# FliT from Idiomarina baltica: nanobody binder notes

The target is the flagellar protein FliT from Idiomarina baltica, possibly a single domain of it.

Target sequence: MKEALKQLQTLTQHFEQTVAAEDYAAAELALLQLEKHFTQLPDGWQNDDAIKTELLRVQETLTTYRQALQQAKDTAKDDISRLGKSKKGVKAYTK

Starting nanobody: QVQLVESGGGLVQAGGSLRLSCAASGRTLSNYAMGWFRQAPGKEREFVAVVSWSGGRTDYAHSVKGRFTISRDNAKNTVYLQMNSLKPEDTAVYYCAVLVGFSPTRQALYWGQGTQVTVSS

Folding the sequences together gives this model.
Amino acid sequence: MKEALKQLQTLTQHFEQTVAAEDYAAAELALLQLEKHFTQLPDGWQNDDAIKTELLRVQETLTTYRQALQQAKDTAKDDISRLGKSKKGVKAYTK
Amino acid sequence: QVQLVESGGGLVQAGGSLRLSCAASGRTLSNYAMGWFRQAPGKEREFVAVVSWSGGRTDYAHSVKGRFTISRDNAKNTVYLQMNSLKPEDTAVYYCAVLVGFSPTRQALYWGQGTQVTVSS
């Protein structure tokens, strides 16, 4: 559990940095890495408050990322997919 | 750190309607996908509906499509489940949940305490 949390924290910080830098290609790759790590979390992670707190932090950063993509979409008008958004990493919950 | 409180459950005749509400405290819901789940006596908890963080996308279990509608009001920090054409099979405890929003799974991070819905024939 402690190693999984440390990896999650490292990946979260990287994702935050790519979003803050407005490097959306790097942000998409960082999000895919987070998704992969999530599928590899140890059994019982749902009972670990520290992991769950870190996952909430990821989701807050994801909201910032999605809002930035929406602003870019509104500016472009003609190409809502131009920023290379991956369907693997952000599908059912992105508009 | 997130507390979810469901309300609006009760006893209703088959064919009737109920609207469930889920109020959050501790954090705003606008950053999270939200879902409704239900658990009938002696059964495992099952997925009912999900709404994206913005409210722009929804999905439903096959058994409730066309009868149930999930929605959210981020200004009120509240998620709703409108349940129409209720059947005895819909009898369950209904739970609101904060979902993991960057994964293809419908994994819950936090659960509410649940509200009972009983549909009599």

Structures and binding outcomes here are all computed, not measured, so experiments could disagree with them. Residues are numbered sequentially along each chain as shown, not by an antibody scheme.

Trial 1. The replacements are G101A/R106K, both in the binder's CDR3. In the starting design, G101 makes backbone H-bonds to the target's Q59 and R66, while R106 only grazes the target's Y93. Predicted affinity is essentially unchanged, so the starting design remains the running best. A101 keeps the backbone H-bond to Q59 but not the one to R66, and K106 lies loosely near the target's K95. Both replacements are modest, one adding a methyl group and the other keeping a positive charge, which probably explains the small effect.

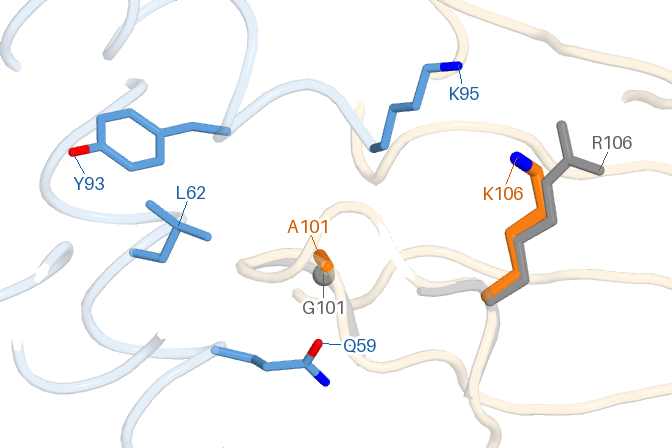
G101A/R106K in close-up, with the old side chains gray, the new ones orange and the target's Q59, L62, Y93 and K95 blue. These views use one predicted model apiece and draw its polar contacts as dashes; the text goes by what most predictions agree on, which may be fewer bonds.

Trial 2. Next come F102Y/L109G, again in CDR3. F102 sits among the target's L31, L34, E35, F38, L55 and V58. L109 packs against the target's W45, L55 and L56, and its backbone H-bonds to K52. The double variant is predicted to bind far worse, and the running best stays. The model gives no reliable placement for it, so there are no new contacts to read. The likely cost is less greasy surface, since tyrosine adds a polar hydroxyl and glycine has no side chain, but the pair cannot be split into separate effects.

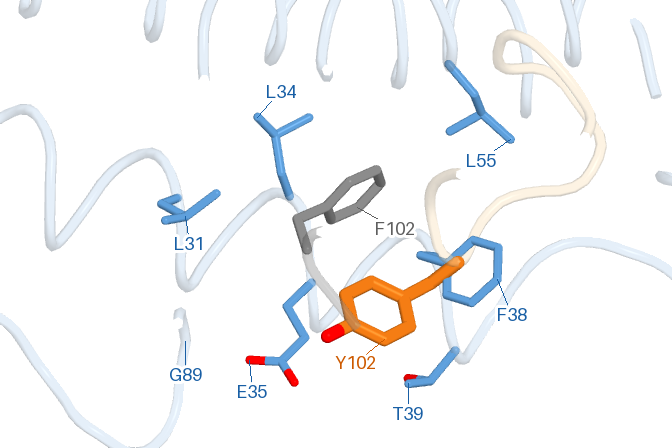
F102Y, with the variant laid onto the earlier design's pose, near the target's L31, L34, E35, F38, T39, L55 and G89.

Trial 3. One CDR3 replacement, T105G, is made on the same running best. T105 has only slight contact with the target's F38 and Y93. The variant comes out far behind in the prediction and is not carried forward. Its modelled position is too uncertain to compare contacts. So little was touched by T105 that lost contact alone does not account for a drop this large.

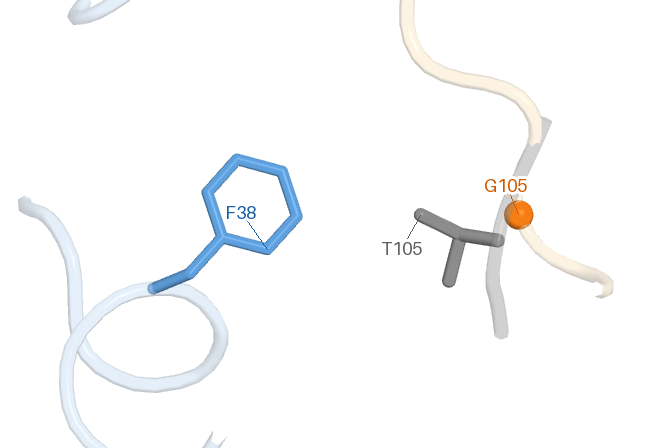
T105G, with the variant laid onto the earlier design's pose, near the target's F38.

Trial 4. P104R changes the neighboring CDR3 position. P104 lies at the margin of the interface, with a light touch on the target's E35. Predicted affinity falls sharply, and the running best is kept. Once more the model does not settle on a trustworthy arrangement. An arginine near a glutamate might look attractive on charge grounds, yet no such gain appears, and the contacts do not say why.

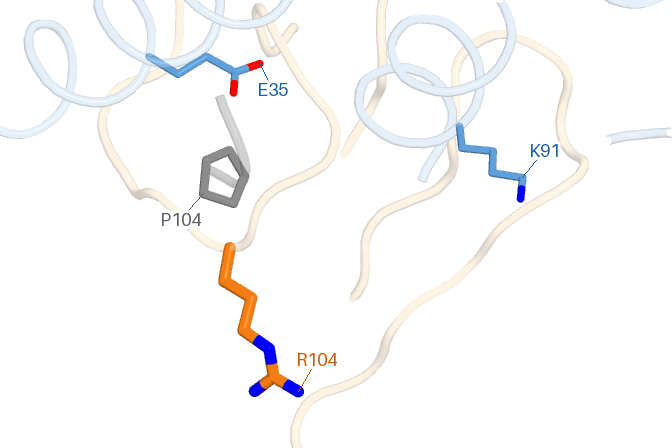
P104R in close-up, with the target's E35 and K91.

Trial 5. R27S in CDR1 is combined with R106D in CDR3. R27 packs on the target's L56 and forms a salt bridge with its E60; R106 only brushes the target's Y93. Together they are predicted to bind far worse, leaving the running best in place. No dependable pose emerges. Serine is too short and uncharged to replace arginine's salt bridge, which is a plausible part of the loss, but R106D also reverses a charge and its share is unknown.

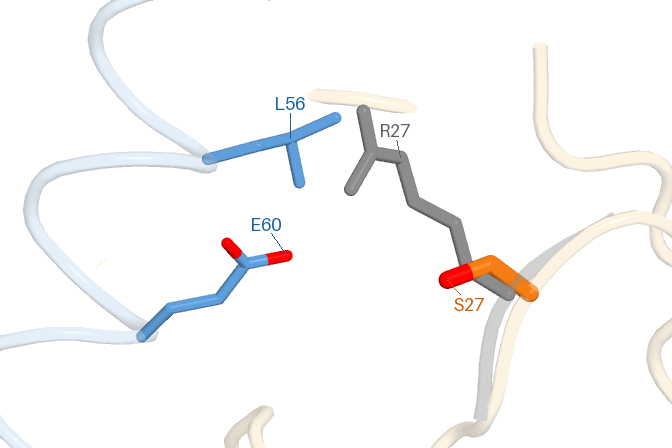
R27S, with the variant laid onto the earlier design's pose, near the target's L56 and E60.

Trial 6. T105Y puts a large aromatic side chain at the CDR3 position where threonine has its slight contact with the target's F38 and Y93. The result is far behind the running best in the prediction, and T105 stays. The modelled complex is again too unsure for its contacts to be listed. Glycine at this position is smaller than threonine and tyrosine is larger, and both fare badly, so a side chain of about threonine's size may suit this part of the loop.

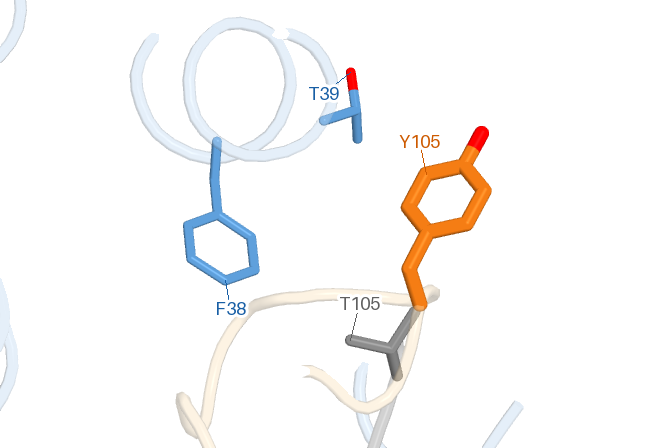
T105Y in close-up, with the target's F38 and T39.

Trial 7. V50E is a CDR2 replacement. V50 packs on the ring of the target's Y93. With glutamate there, the design is predicted to bind better, and it becomes the new running best. Curiously, E50 shows no lasting contact with the target in this model, so the gain comes without a visible replacement for the lost packing. The contacts leave it unexplained.

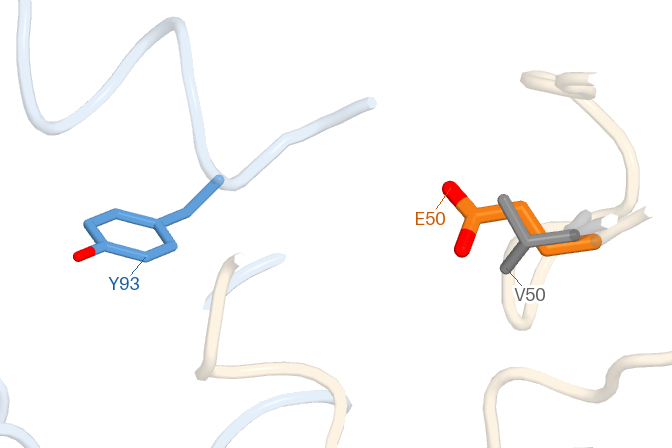
V50E in close-up, with the target's Y93.

Trial 8. From here the running best carries E50. G101W replaces the smallest residue in CDR3 with the largest. G101 contributes a backbone H-bond to the target's Q59. Predicted affinity drops by a wide margin, and G101 is retained. W101 does find plenty to touch: the target's L31, L34, E35, L55, V58, Q59 and L62. But the binder's F102 loses its packing on L55, V58 and Q59. The bulky newcomer probably takes space that F102 was using, so new contact is bought at the expense of old.

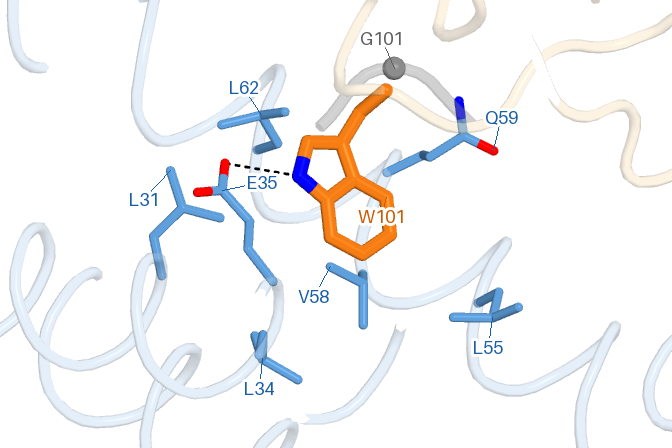
G101W in close-up, with the target's L31, L34, E35, L55, V58, Q59 and L62.

Trial 9. F102W exchanges one aromatic side chain for a larger one in CDR3. In the running best, F102 packs on the target's L31, E35, F38, L55, V58, Q59 and L62. The tryptophan variant is predicted to bind far worse, so F102 stays. W102 keeps all of those neighbors and adds L34. Elsewhere, the backbone of the binder's N31 gains an H-bond to Q59 while that of L99 loses one. The contact list alone does not explain the result; tryptophan's extra bulk in a place already filled by phenylalanine is a possible cause.

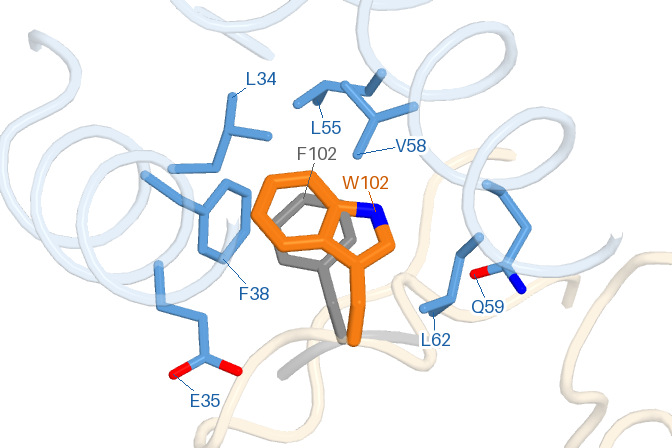
F102W in close-up, with the target's L34, E35, F38, L55, V58, Q59 and L62.

Trial 10. W53Y in CDR2 is paired with G101D in CDR3. W53 packs on the target's T63, R66 and Q67, and G101 has its backbone H-bond to Q59. The pair comes out ahead in the prediction and becomes the running best. Y53 packs on the same three residues as the tryptophan did. D101 keeps the backbone H-bond to Q59, adds another to R66, and forms a salt bridge with R66. Opposite charges meeting there may well help, though the trial does not separate the two replacements.

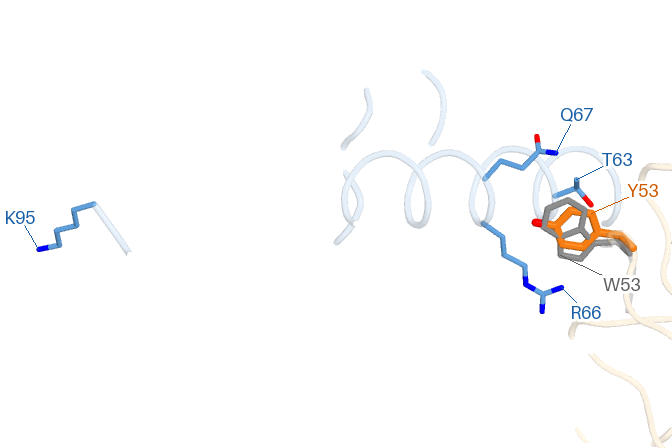
W53Y in close-up, with the target's T63, R66, Q67 and K95.

Trial 11. The running best now has E50, Y53 and D101. F102Y/L109Q alters two greasy CDR3 residues: F102, which packs on the target's L31, E35, F38, V58, Q59 and L62, and L109, which packs on W45, L55 and L56. The variant is predicted to bind worse, and both original residues are kept. Y102 holds L34, E35, F38, V58 and L62 but loses L31 and Q59. Q109 touches W45 and K52, no longer reaching the two leucines. Backbone H-bonds from L99 to Q59 and from D101 to R66 also vanish. Added polarity against a largely nonpolar surface is the likely problem, with the shares unresolved.

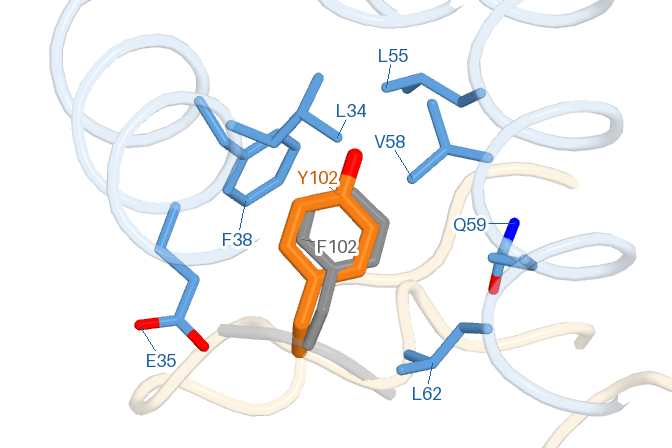
F102Y in close-up, with the target's L34, E35, F38, L55, V58, Q59 and L62.

Trial 12. N31D/Y32F changes two neighbors in CDR1. N31 packs on the target's E60 and T63, with a backbone H-bond to T63. Y32 packs on L56, Q59 and E60 and H-bonds to E60. Predicted affinity falls, and the running best is unchanged. D31 keeps its packing and gains a backbone H-bond to Q59, but its negative charge now sits close to that of E60. F32 still packs on the same three residues without the H-bond. Charge repulsion and the missing H-bond could both contribute.

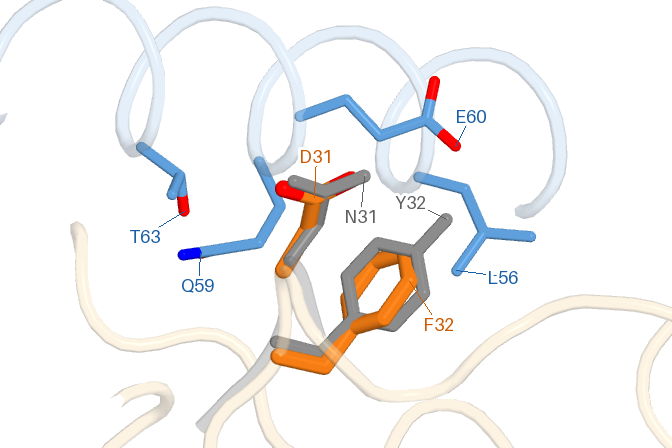
N31D/Y32F in close-up, with the target's L56, Q59, E60 and T63.

Trial 13. T105V/Q107Y returns to CDR3. In the running best, T105 has no lasting contact with the target, and Q107 packs on F38. The double variant falls far behind in the prediction and is set aside. The binder moves to a shifted pose in which Y107 packs on the target's F38 and T94, and V105 lightly meets A92. The binder's F37 and F47 now reach Y93, and E50 forms a salt bridge with K91. In exchange, Y53 loses R66, V100 loses F38, and the L99 backbone H-bond to Q59 is gone. These gains and losses do not account for so large a fall.

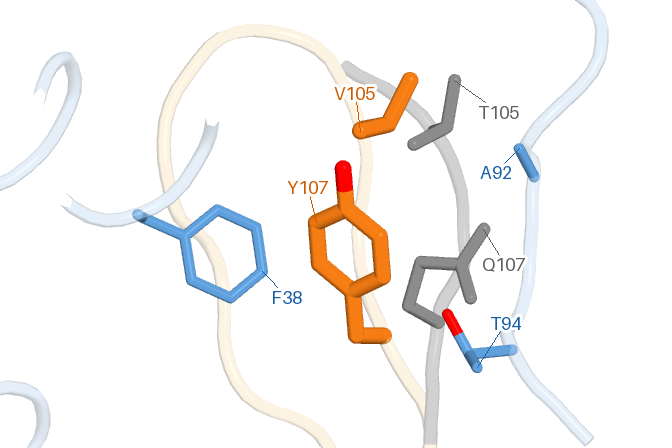
T105V/Q107Y, with the old binder laid onto the new pose, near the target's F38, A92 and T94.

Trial 14. N31D is tried alone on the running best, where N31 packs on the target's E60 and T63 and makes its backbone H-bond to T63. This single replacement is predicted to bind worse, so N31 remains. D31 keeps the backbone H-bond and the contact with E60 but no longer packs on T63. Farther off, the L99 backbone H-bond to Q59 and F102's packing on L31 are lost. Like charges near E60 offer a simple explanation, and this trial shows that N31D is unfavorable even with Y32 intact.

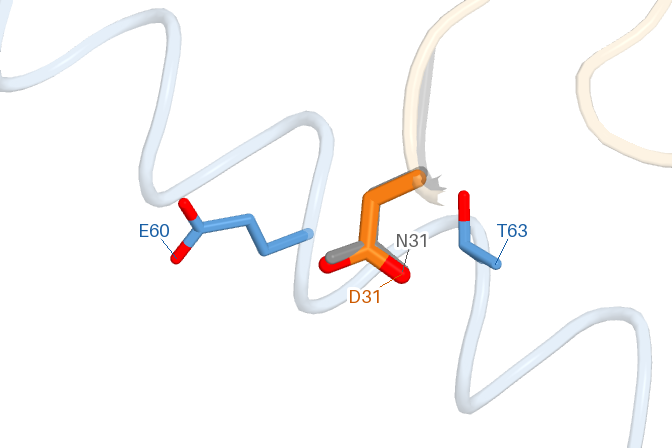
N31D in close-up, with the target's E60 and T63.

Trial 15. Y53S in CDR2 is joined by S103M in CDR3. Y53 packs on the target's T63, R66 and Q67, and S103 packs on F38. Binding is predicted to be far worse, and the running best holds. S53 retains only a faint contact with T63, while M103 still packs on F38. D101 gains an H-bond to Q59, but N31 loses T63, V100 loses F38, and L99 loses its backbone H-bond to Q59. Serine's small size probably gives up useful surface, though S103M may also matter.

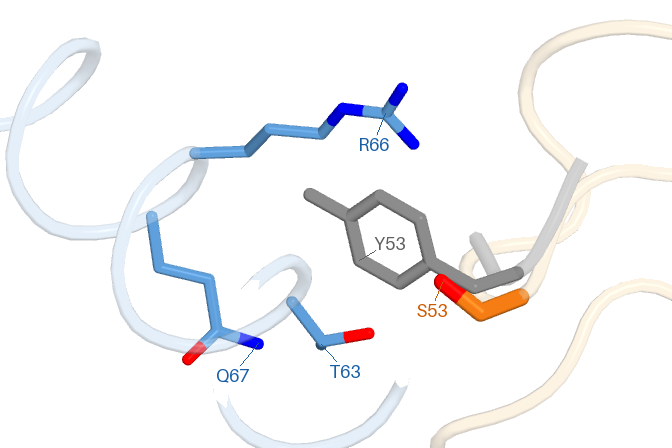
Y53S in close-up, with the target's T63, R66 and Q67.

Trial 16. L109E/Y110V alters two adjacent CDR3 residues. L109 packs on the target's W45, L55 and L56; Y110 packs on K52 and L56. Predicted affinity falls steeply, and neither replacement is kept. The model places the binder differently, and neither E109 nor V110 has a lasting contact with the target. A charged side chain is a poor match for the nonpolar surroundings of L109, which may be part of the reason, but the effects cannot be divided.

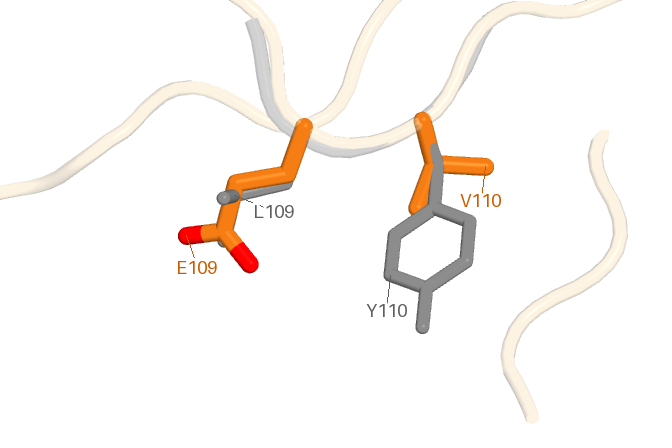
L109E/Y110V, with the old binder laid onto the new pose and no target residue close enough to be drawn.

Trial 17. R106P/Q107Y again changes CDR3. R106 has no lasting contact with the target in the running best, and Q107 packs on F38. The pair is predicted to bind better and becomes the running best. In a shifted pose, P106 packs on the target's L83 and Y93, and Y107 packs on F38, W45, Y93, T94 and K95. The binder's A33 reaches L83, and F37 reaches V90 and Y93. Y53 loses R66, V100 loses F38, and the L99 backbone H-bond to Q59 disappears. The broader nonpolar and aromatic contact plausibly outweighs these losses. Q107Y also appeared in trial 13 with T105V, so its value seems to depend on its partners.

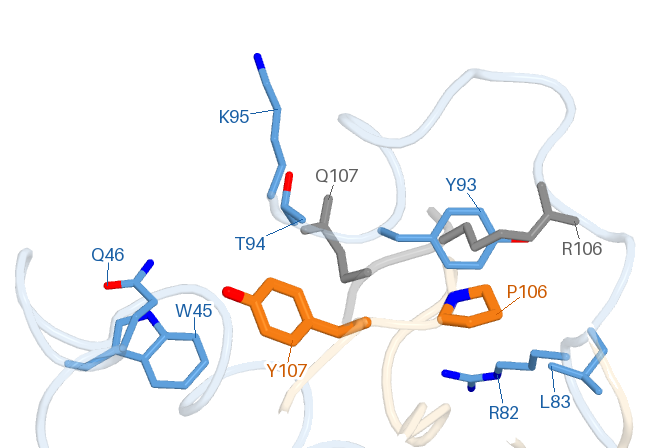
R106P/Q107Y, with the old binder laid onto the new pose, near the target's W45, Q46, R82, L83, Y93, T94 and K95.

The overall best is the design from trial 17, which carries V50E/W53Y/G101D/R106P/Q107Y and is predicted to bind far better than the starting nanobody.

Final nanobody: QVQLVESGGGLVQAGGSLRLSCAASGRTLSNYAMGWFRQAPGKEREFVAEVSYSGGRTDYAHSVKGRFTISRDNAKNTVYLQMNSLKPEDTAVYYCAVLVDFSPTPYALYWGQGTQVTVSS

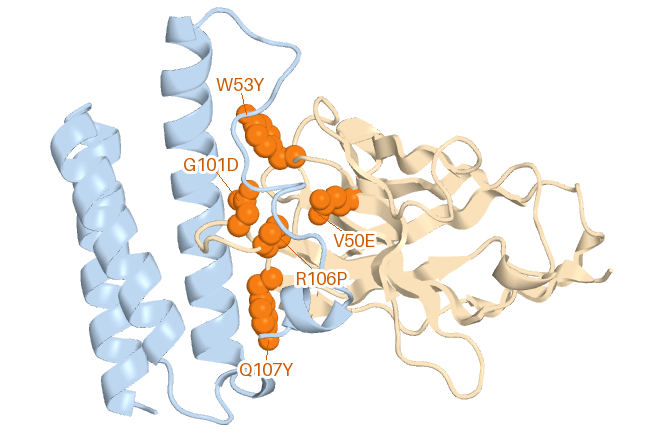
The whole final complex, with the target pale blue, the binder pale orange and the side chains that differ from the start shown as orange spheres.

What this target wants from a binder

The predictions favor a greasy CDR3 core. Phenylalanine at 102 packs on the target's F38, L55 and V58 in the final model; tryptophan alone is much worse, and tyrosine loses in both pairs that include it. Leucine at 109 suits W45, L55 and L56, while every tested pair that replaces it with glycine, glutamine or glutamate loses. Y110 packs beside it on K52 and L56, but was tested only alongside L109E.

Around that core, matched charge and polarity appear useful. D101 pairs with the target's R66, although its gain arrived together with W53Y; alanine there, paired with R106K, was neutral, and tryptophan was much worse. In CDR1, keep N31 uncharged near E60. R27 and Y32 also engage E60 and look worth keeping, though neither was tested alone. In CDR2, E50 is favored on its own evidence, and in the final model it H-bonds to Y93 and to the backbone of G84. An aromatic side chain at 53 is the safer choice, with serine doing badly in its one pairing.

At the CDR3 tip, the predictions favor keeping P104 and T105, even though their direct contacts are slight. P106 and Y107 are best treated as a unit that covers L83, Y93 and the residues near them.

The main things to avoid are polar or charged replacements in the greasy core, extra bulk at 101 or 102, and negative charge beside E60. Counting contacts is not enough: trial 9 keeps every neighbor of F102 and still loses, while trial 17 gives up several contacts and gains.